Scientist: The target is an HPr domain-containing protein from Paenibacillus, with the sequence: MKKTFIVKNTDGLHYRPASLIVEIAQQAPCSLKLIKEGKTANPASMMSILKLGVKYGEAITIETEGDHAESILDAIGRIIETNEE

The starting design is a 93-residue minibinder: GEYDKLIKEFIDFVKKAIDSENPFEKIMKFLTSFKVETEEEQKFLDLLFALFTLKVEKRRGLPPRKSLIRYILSFPDFPDEASRIKEELEKIQ

Predicted starting complex, target first:
């Protein structure tokens, strides 16, 4: 399952949203990938997520496969589309 | 131990970077400068990043986040190293 989200955090996908994504990814019963412009990140690693360098207004694609793939994708998508300060 | 030199370099880095304008840019630059050959080595760098993040939040008076603590605890392969690093980080004023 695959869906693209626009980053709505004004500081981009920085360490705070990254840590929330990692928490979900490490407990997920499905496989997960974050993809930006052909680059793939392991969402279970904060450094991997941050290396994507995703900024406010940029697109990021989430790919999930397996158990609860849709609900996990939606949960991570909400983090990406939420402006946290 | 195996990571003694890296731990020393990390602690010295934290002393210099913790109050800088962009500490998270500095820590990423520091950690990505190391040549990583194994998954274990990458996991150790992820642990260092998480411990640095916790120190920055504590320095800024922020409460520890449950997600960050769970992430740190997900690295069971480095219990002695994590304890040593936590002790050294507590000494940094």
């Amino acid at each position: 399952m695959k869906k693209t989200f626009i980053v709505k955090n004004t500081d981009g996908l920085h360490y705070r949203p990254a840590s929330l994504i990692v928490e979900i990814a490490q407990q997920a019963p499905c496989s997960l990938k974050l993809i930006k412009e052909g680059k793939t990140a392991n969402p279970a690693s904060m450094m991997s997520i941050l290396k994507l360098g995703v900024k406010y207004g940029e697109a990021i694609t989430i790919e999930t496969e397996g158990d609860h793939a849709e609900s996990i994708l939606d949960a991570i998508g909400r983090i990406i589309e939420t402006n946290e300060e | 131990g195996e990571y003694d030199k890296l731990i020393k370099e990390f602690i010295d880095f934290v002393k210099k970077a913790i109050d800088s304008e962009n500490p998270f840019e500095k820590i990423m630059k520091f950690l990505t400068s190391f040549k990583v050959e194994t998954e274990e080595e990458q996991k150790f760098l992820d642990l260092l990043f998480a411990l640095f993040t916790l120190k920055v939040e504590k320095r800024r008076g922020l409460p520890p986040r449950k997600s960050l603590i769970r992430y740190i605890l997900s690295f069971p392969d480095f219990p002695d190293e994590a304890s040593r690093i936590k002790e050294e980080l507590e000494k940094i004023q």

What is the site like?

Colleague: It is mostly helical. The target's Met46, Met47 and Leu50 form a hydrophobic patch that meets binder Met28, Leu31, Phe49 and Tyr71. Target Tyr15 offers an aromatic ring, while its Arg16, Ser19, Glu23, Gln26 and Ser45 provide polar partners. All structures and binding effects here are computed, with no laboratory measurement behind them.

Scientist: The first round mutates the binder with p.Leu31Arg/p.Gln42Val. What happens?

Colleague: Predicted affinity falls sharply. Leu31 in helix 2 rests on target Met47, while Gln42 in helix 3 only grazes the target. The variant cannot be placed reliably, but a charge probably suits that greasy methionine poorly.

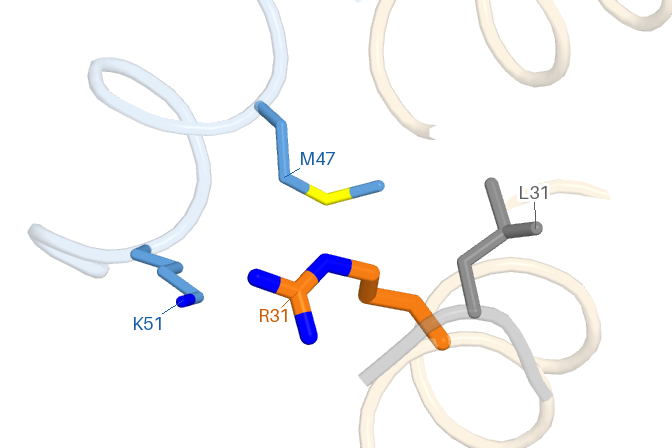
Binder p.Leu31Arg near target Met47 and Lys51, with the old side chain gray, the new one orange and target residues blue. Here and below, any dashes link polar atoms that lie close in one sampled model; the discussion ignores those that don't recur across predictions.

Scientist: And p.Gln42Asn/p.Glu57Ile?

Colleague: Predicted binding is weaker than at the start. Glu57 in helix 3 lies against target Tyr15 and pairs with target Arg16. Isoleucine offers neither a polar partner, which may matter, though the new arrangement is uncertain.

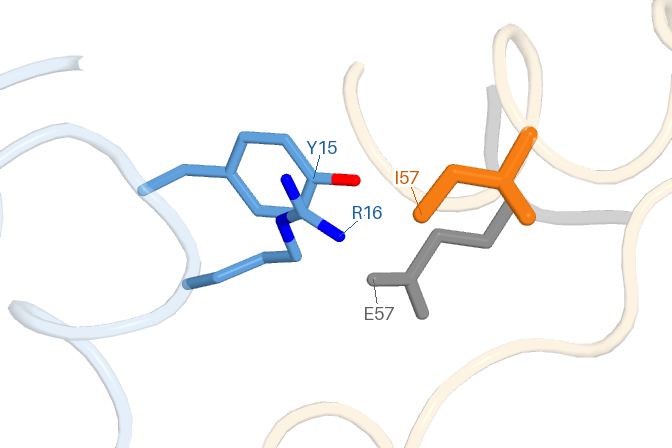
Binder p.Glu57Ile with target Tyr15 and Arg16.

Scientist: What about p.Phe24Trp/p.Ser67Arg?

Colleague: It is expected to be a much weaker binder. Phe24 in helix 2 touches target Tyr15, and Ser67 in helix 4 touches target Glu23. Both replacements are larger, so crowding is plausible, but no dependable structure shows it.

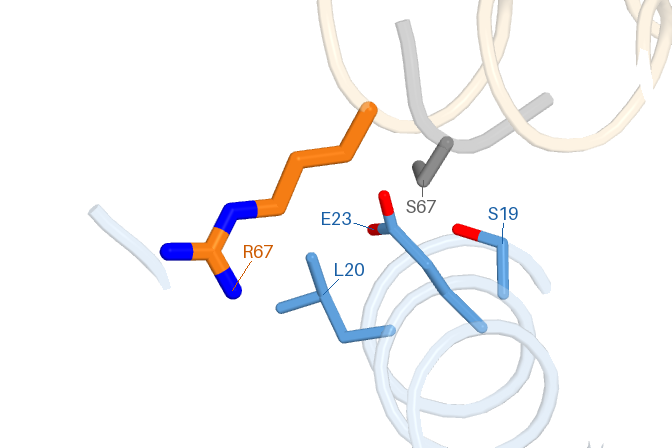
Binder p.Ser67Arg with target Ser19, Leu20 and Glu23.

Scientist: How does p.Glu57Lys/p.Arg70Lys fare?

Colleague: Predicted affinity falls steeply. Originally, Glu57 and helix 4's Arg70 form salt bridges with target Arg16 and Glu23, respectively. The new contacts are unresolved, but Lys57 could repel that arginine, and Lys70 keeps its charge with less reach.

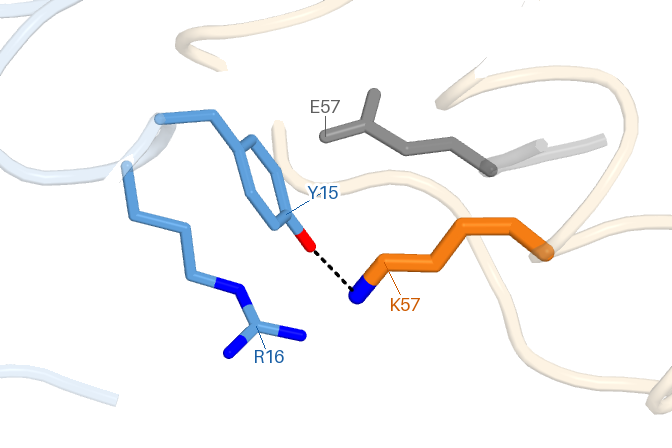
Binder p.Glu57Lys with target Tyr15 and Arg16.

Scientist: Next is p.Thr32Ile/p.Ser67Asp.

Colleague: That is predicted to weaken binding. Thr32 in helix 2 only skims target Met47 and Lys51. Asp67 would put a negative charge near target Glu23, a possible cost, although the variant's placement is doubtful.

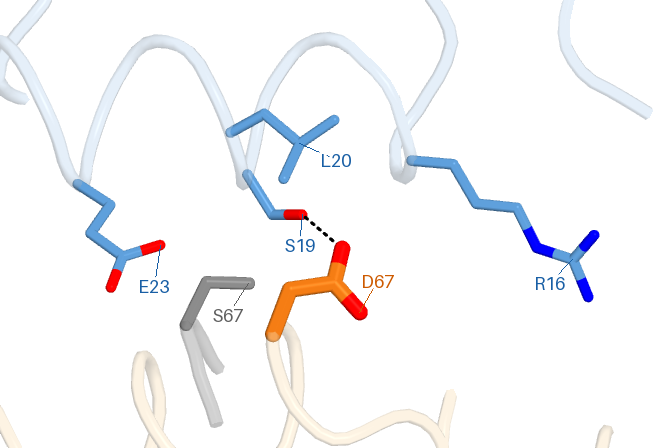
Binder p.Ser67Asp with target Arg16, Ser19, Leu20 and Glu23.

Scientist: What does p.Leu31Lys/p.Tyr71Leu do?

Colleague: Predicted binding is far weaker. Tyr71 in helix 4 nestles against target Val22, Gln26 and Met46 and hydrogen-bonds to that methionine's backbone. Leucine's side chain cannot make this bond, and Lys31 brings charge to a hydrophobic contact. With no trustworthy pose, either could be responsible.

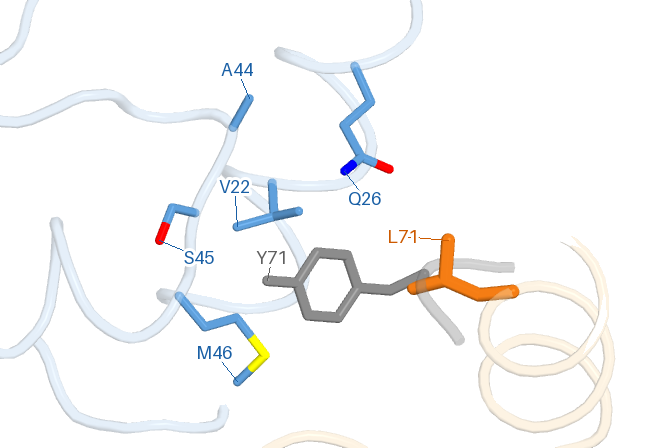
Binder p.Tyr71Leu, overlaid on the earlier design's pose, with target Val22, Gln26 and Met46.

Scientist: And p.Phe24Arg/p.Met28Ile?

Colleague: Predicted affinity falls a long way. Met28 in helix 2 covers target Met47 and Leu50. Branched isoleucine may fit differently, while Arg24 removes an aromatic partner for target Tyr15. The modelled complex is too uncertain to say more.

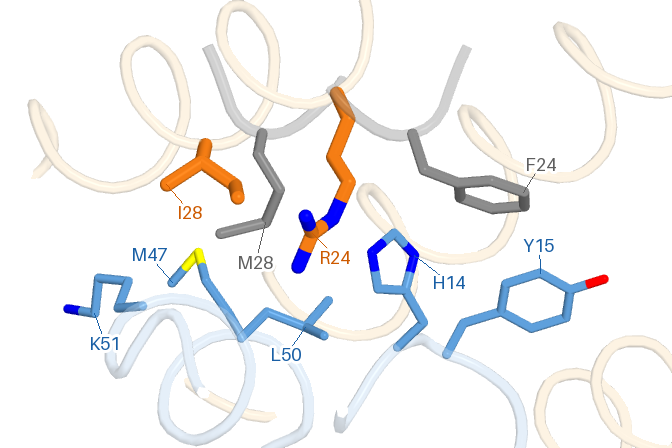
Binder p.Phe24Arg/p.Met28Ile with target Tyr15, Met47 and Leu50.

Scientist: What comes of p.Thr53Val/p.Arg65Val?

Colleague: Predicted affinity rises sharply, making this the running best. Arg65, in a loop, hydrogen-bonds to target Ser19 but sits close to the equally positive target Arg16. Val65 gives up that bond and touches Arg16 without the repulsion. In helix 3, Val53 keeps threonine's contact with target Tyr15, trading a hydroxyl for a methyl. Binder Glu57 and Ser67 also gain hydrogen bonds to target Tyr15 and Ser19, respectively. Charge relief and a more hydrophobic contact may both help, but their shares cannot be separated.

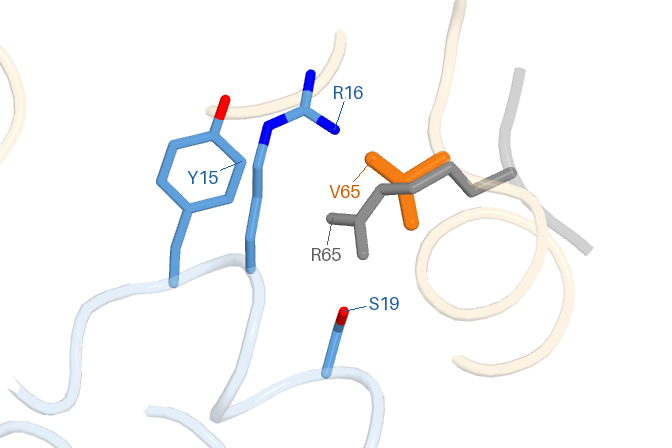
Binder p.Arg65Val with target Tyr15, Arg16 and Ser19.

Scientist: With both valines carried forward, what about p.Asp46Trp/p.Ser67Arg?

Colleague: The pair is predicted to weaken binding greatly. Binder Asp46 in helix 3 hydrogen-bonds to target Ser45 and the backbone of target Met47, while Ser67 bonds to target Ser19. Bulky replacements probably disrupt these close polar contacts, though no reliable pose emerges.

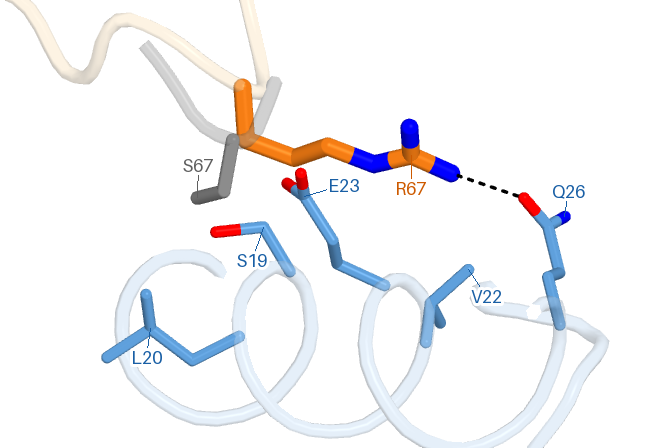
Binder p.Ser67Arg with target Ser19, Leu20 and Glu23.

Scientist: And p.Gln42Asn/p.Leu68Phe?

Colleague: Predicted binding is much weaker. Asn42 gains a hydrogen bond to target Ser45, and Phe68 in helix 4 reaches target Ser19 as well as leucine's partner, Met46. However, binder Tyr71 loses its backbone bond and Ser67 its packing against Ser19. The larger ring may displace its neighbours, so added contacts need not help.

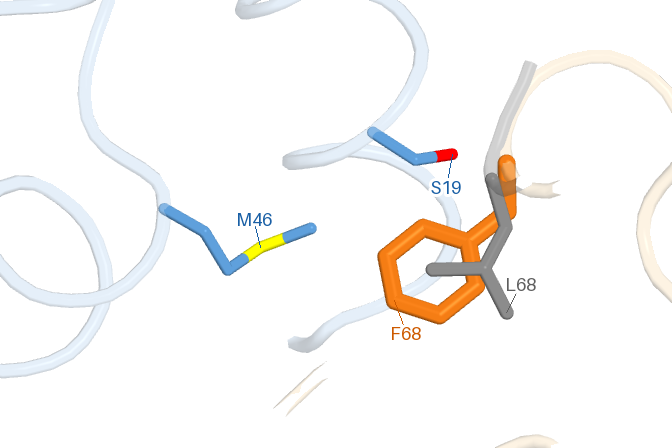
Binder p.Leu68Phe with target Ser19 and Met46.

Scientist: How about p.Glu57Arg/p.Ser67Asp?

Colleague: This is expected to be a far weaker binder. Arg57 still bonds to target Tyr15 but cannot pair with target Arg16. Asp67 keeps target Leu20 and loses Ser19, and binder Tyr71 again loses its backbone bond. Those missing polar links may add up.

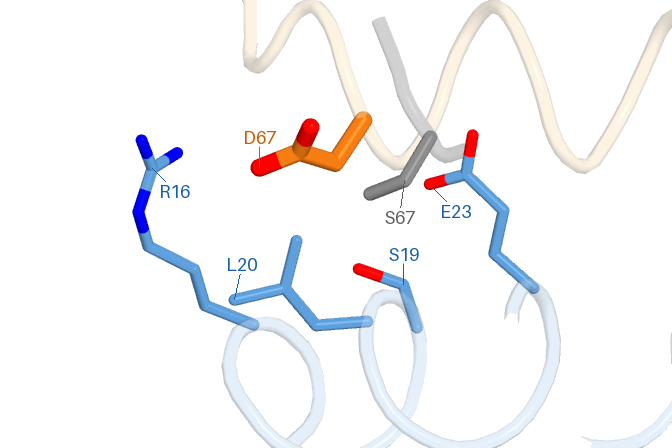
Binder p.Ser67Asp with target Arg16, Ser19, Leu20 and Glu23.

Scientist: The next round has p.Glu57Gln/p.Ser74Gly.

Colleague: Predicted affinity falls heavily. Gln57 hardly reaches target Tyr15 and Arg16, and Gly74 loses serine's hydrogen bond to target Gln26. Glycine could also loosen helix 4.

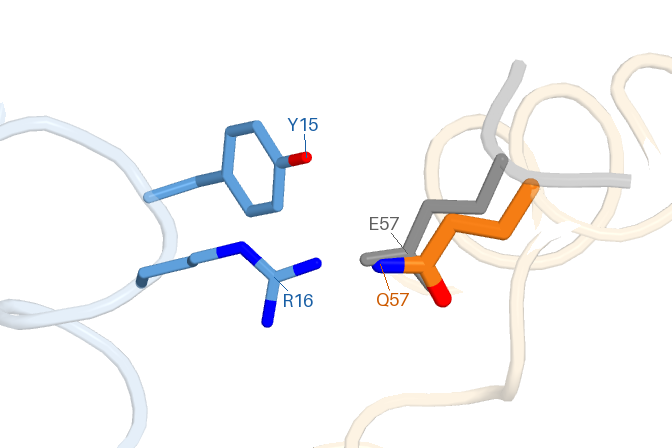
Binder p.Glu57Gln with target Tyr15 and Arg16.

Scientist: What follows from p.Gln42Glu/p.Arg70Gln?

Colleague: Much weaker binding is predicted. Position 42 stays peripheral, while neutral Gln70 loses the salt bridge and most contact with target Glu23. That is a plausible cause, but the added charge at 42 may contribute.

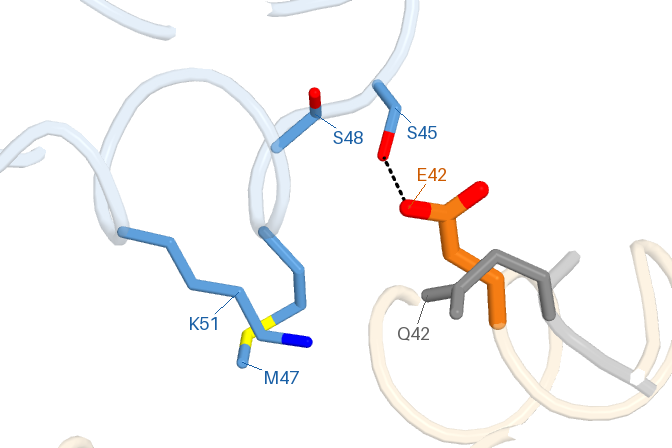
Binder p.Gln42Glu with target Ser45, Met47, Ser48 and Lys51.

Scientist: And p.Met28Leu/p.Val65Thr?

Colleague: These are predicted to strengthen binding, and both join the running best. Leu28 covers target Met47, Leu50 and Lys51 as methionine does, perhaps with less flexibility to lose. Thr65 only brushes target Arg16, where valine packs, and binder Glu57 loses its salt bridge. The contacts alone do not explain the gain.

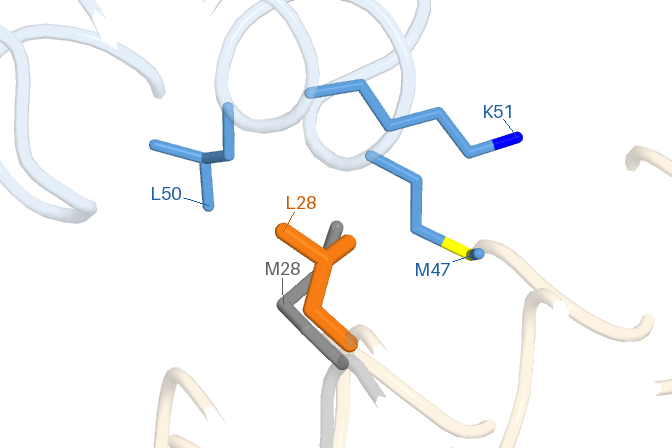
Binder p.Met28Leu with target Met47, Leu50 and Lys51.

Scientist: What does p.Leu68Val/p.Leu73Gln do on that background?

Colleague: Predicted affinity is essentially unchanged, so neither is kept. Position 68 shifts from target Met46 to Tyr15, perhaps an even trade. Position 73, also in helix 4, has no lasting target contact either way.

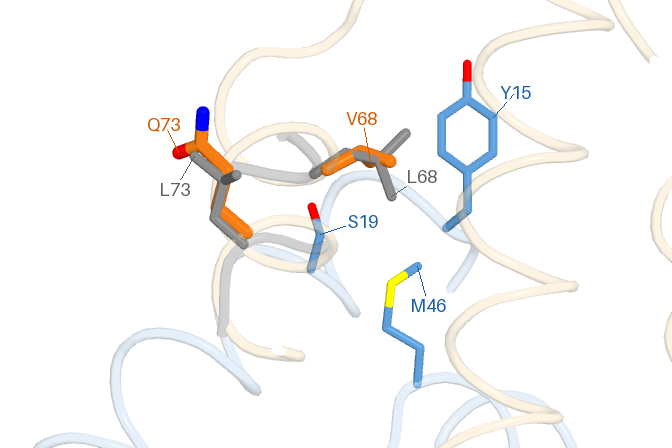
Binder p.Leu68Val/p.Leu73Gln with target Tyr15, Ser19 and Met46.

Scientist: And p.Thr32Ser/p.Ser67Glu?

Colleague: Predicted affinity falls. Ser32 replaces packing against target Lys51 with a hydrogen bond. Glu67 still touches target Ser19 and Leu20, but loses serine's hydrogen bond and approaches the negative target Glu23. These costs may outweigh the return of binder Glu57's salt bridge.

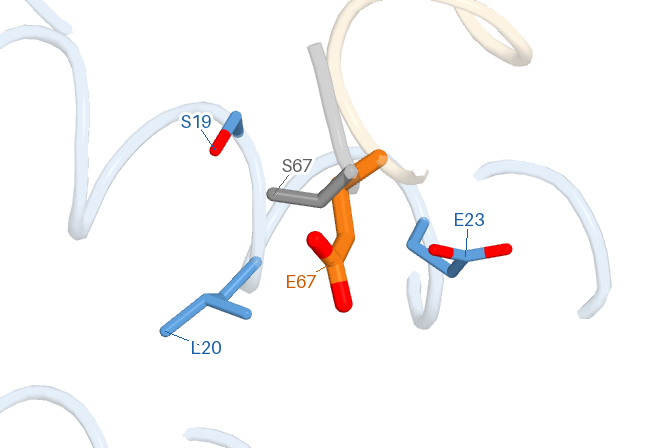
Binder p.Ser67Glu with target Ser19, Leu20 and Glu23.

Scientist: What about p.Asp46Leu/p.Ser67Ala?

Colleague: Predicted binding is far weaker. Neither new side chain can make the original hydrogen bonds to target Ser45 and Ser19. That is a likely reason, although the variant's position is unsettled.

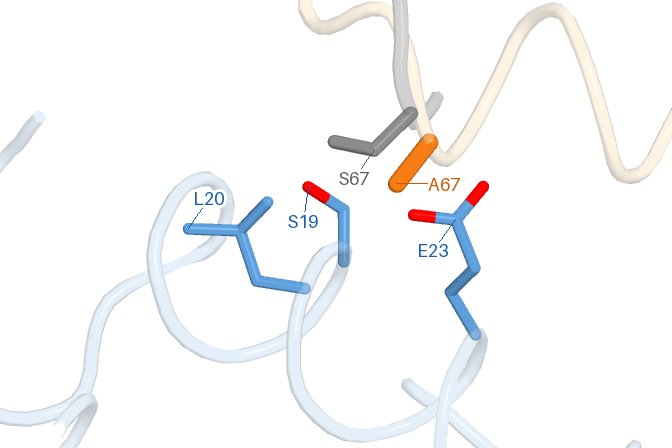
Binder p.Ser67Ala, overlaid on the earlier design's pose, with target Ser19, Leu20 and Glu23.

Scientist: Which design is best overall?

Colleague: The one carrying p.Met28Leu/p.Thr53Val/p.Arg65Thr. It has a confidently modelled interface and is expected to be a much stronger binder than the start: GEYDKLIKEFIDFVKKAIDSENPFEKILKFLTSFKVETEEEQKFLDLLFALFVLKVEKRRGLPPTKSLIRYILSFPDFPDEASRIKEELEKIQ

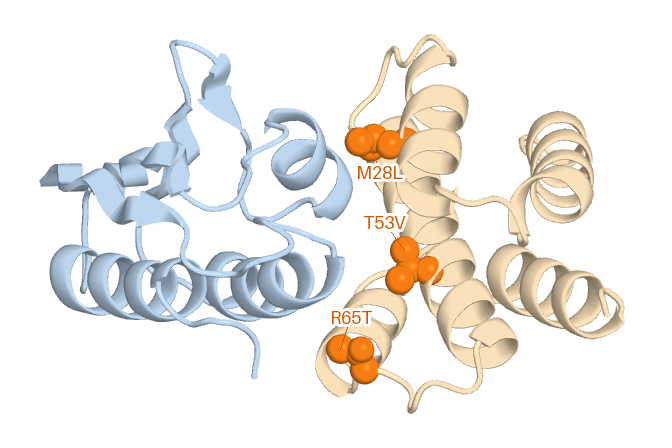
The final complex, with the target pale blue, the binder pale orange and side chains changed from the start as orange spheres.

Scientist: So what does this target want from a binder?

Colleague: The predictions favor hydrophobic cover for the target's Met46, Met47 and Leu50, supplied by binder Leu28, Leu31, Phe49 and Leu68, with Phe24 and Val53 against target Tyr15. Binder Tyr71 adds both ring packing and a backbone hydrogen bond. Around these, they favor matched polar partners: binder Asp46 with target Ser45, Glu57 with target Tyr15, Ser67 with target Ser19, Arg70 with target Glu23, and Ser74 with target Gln26. Binder position 65 seems best small and neutral.

Because mutations come in pairs, these individual preferences are inferences. The predictions argue against charge on the hydrophobic patch, positive residues near target Arg16, extra bulk at binder position 68, and replacing binder Asp46, Glu57 or Ser67, since every variant that does so has weaker predicted binding.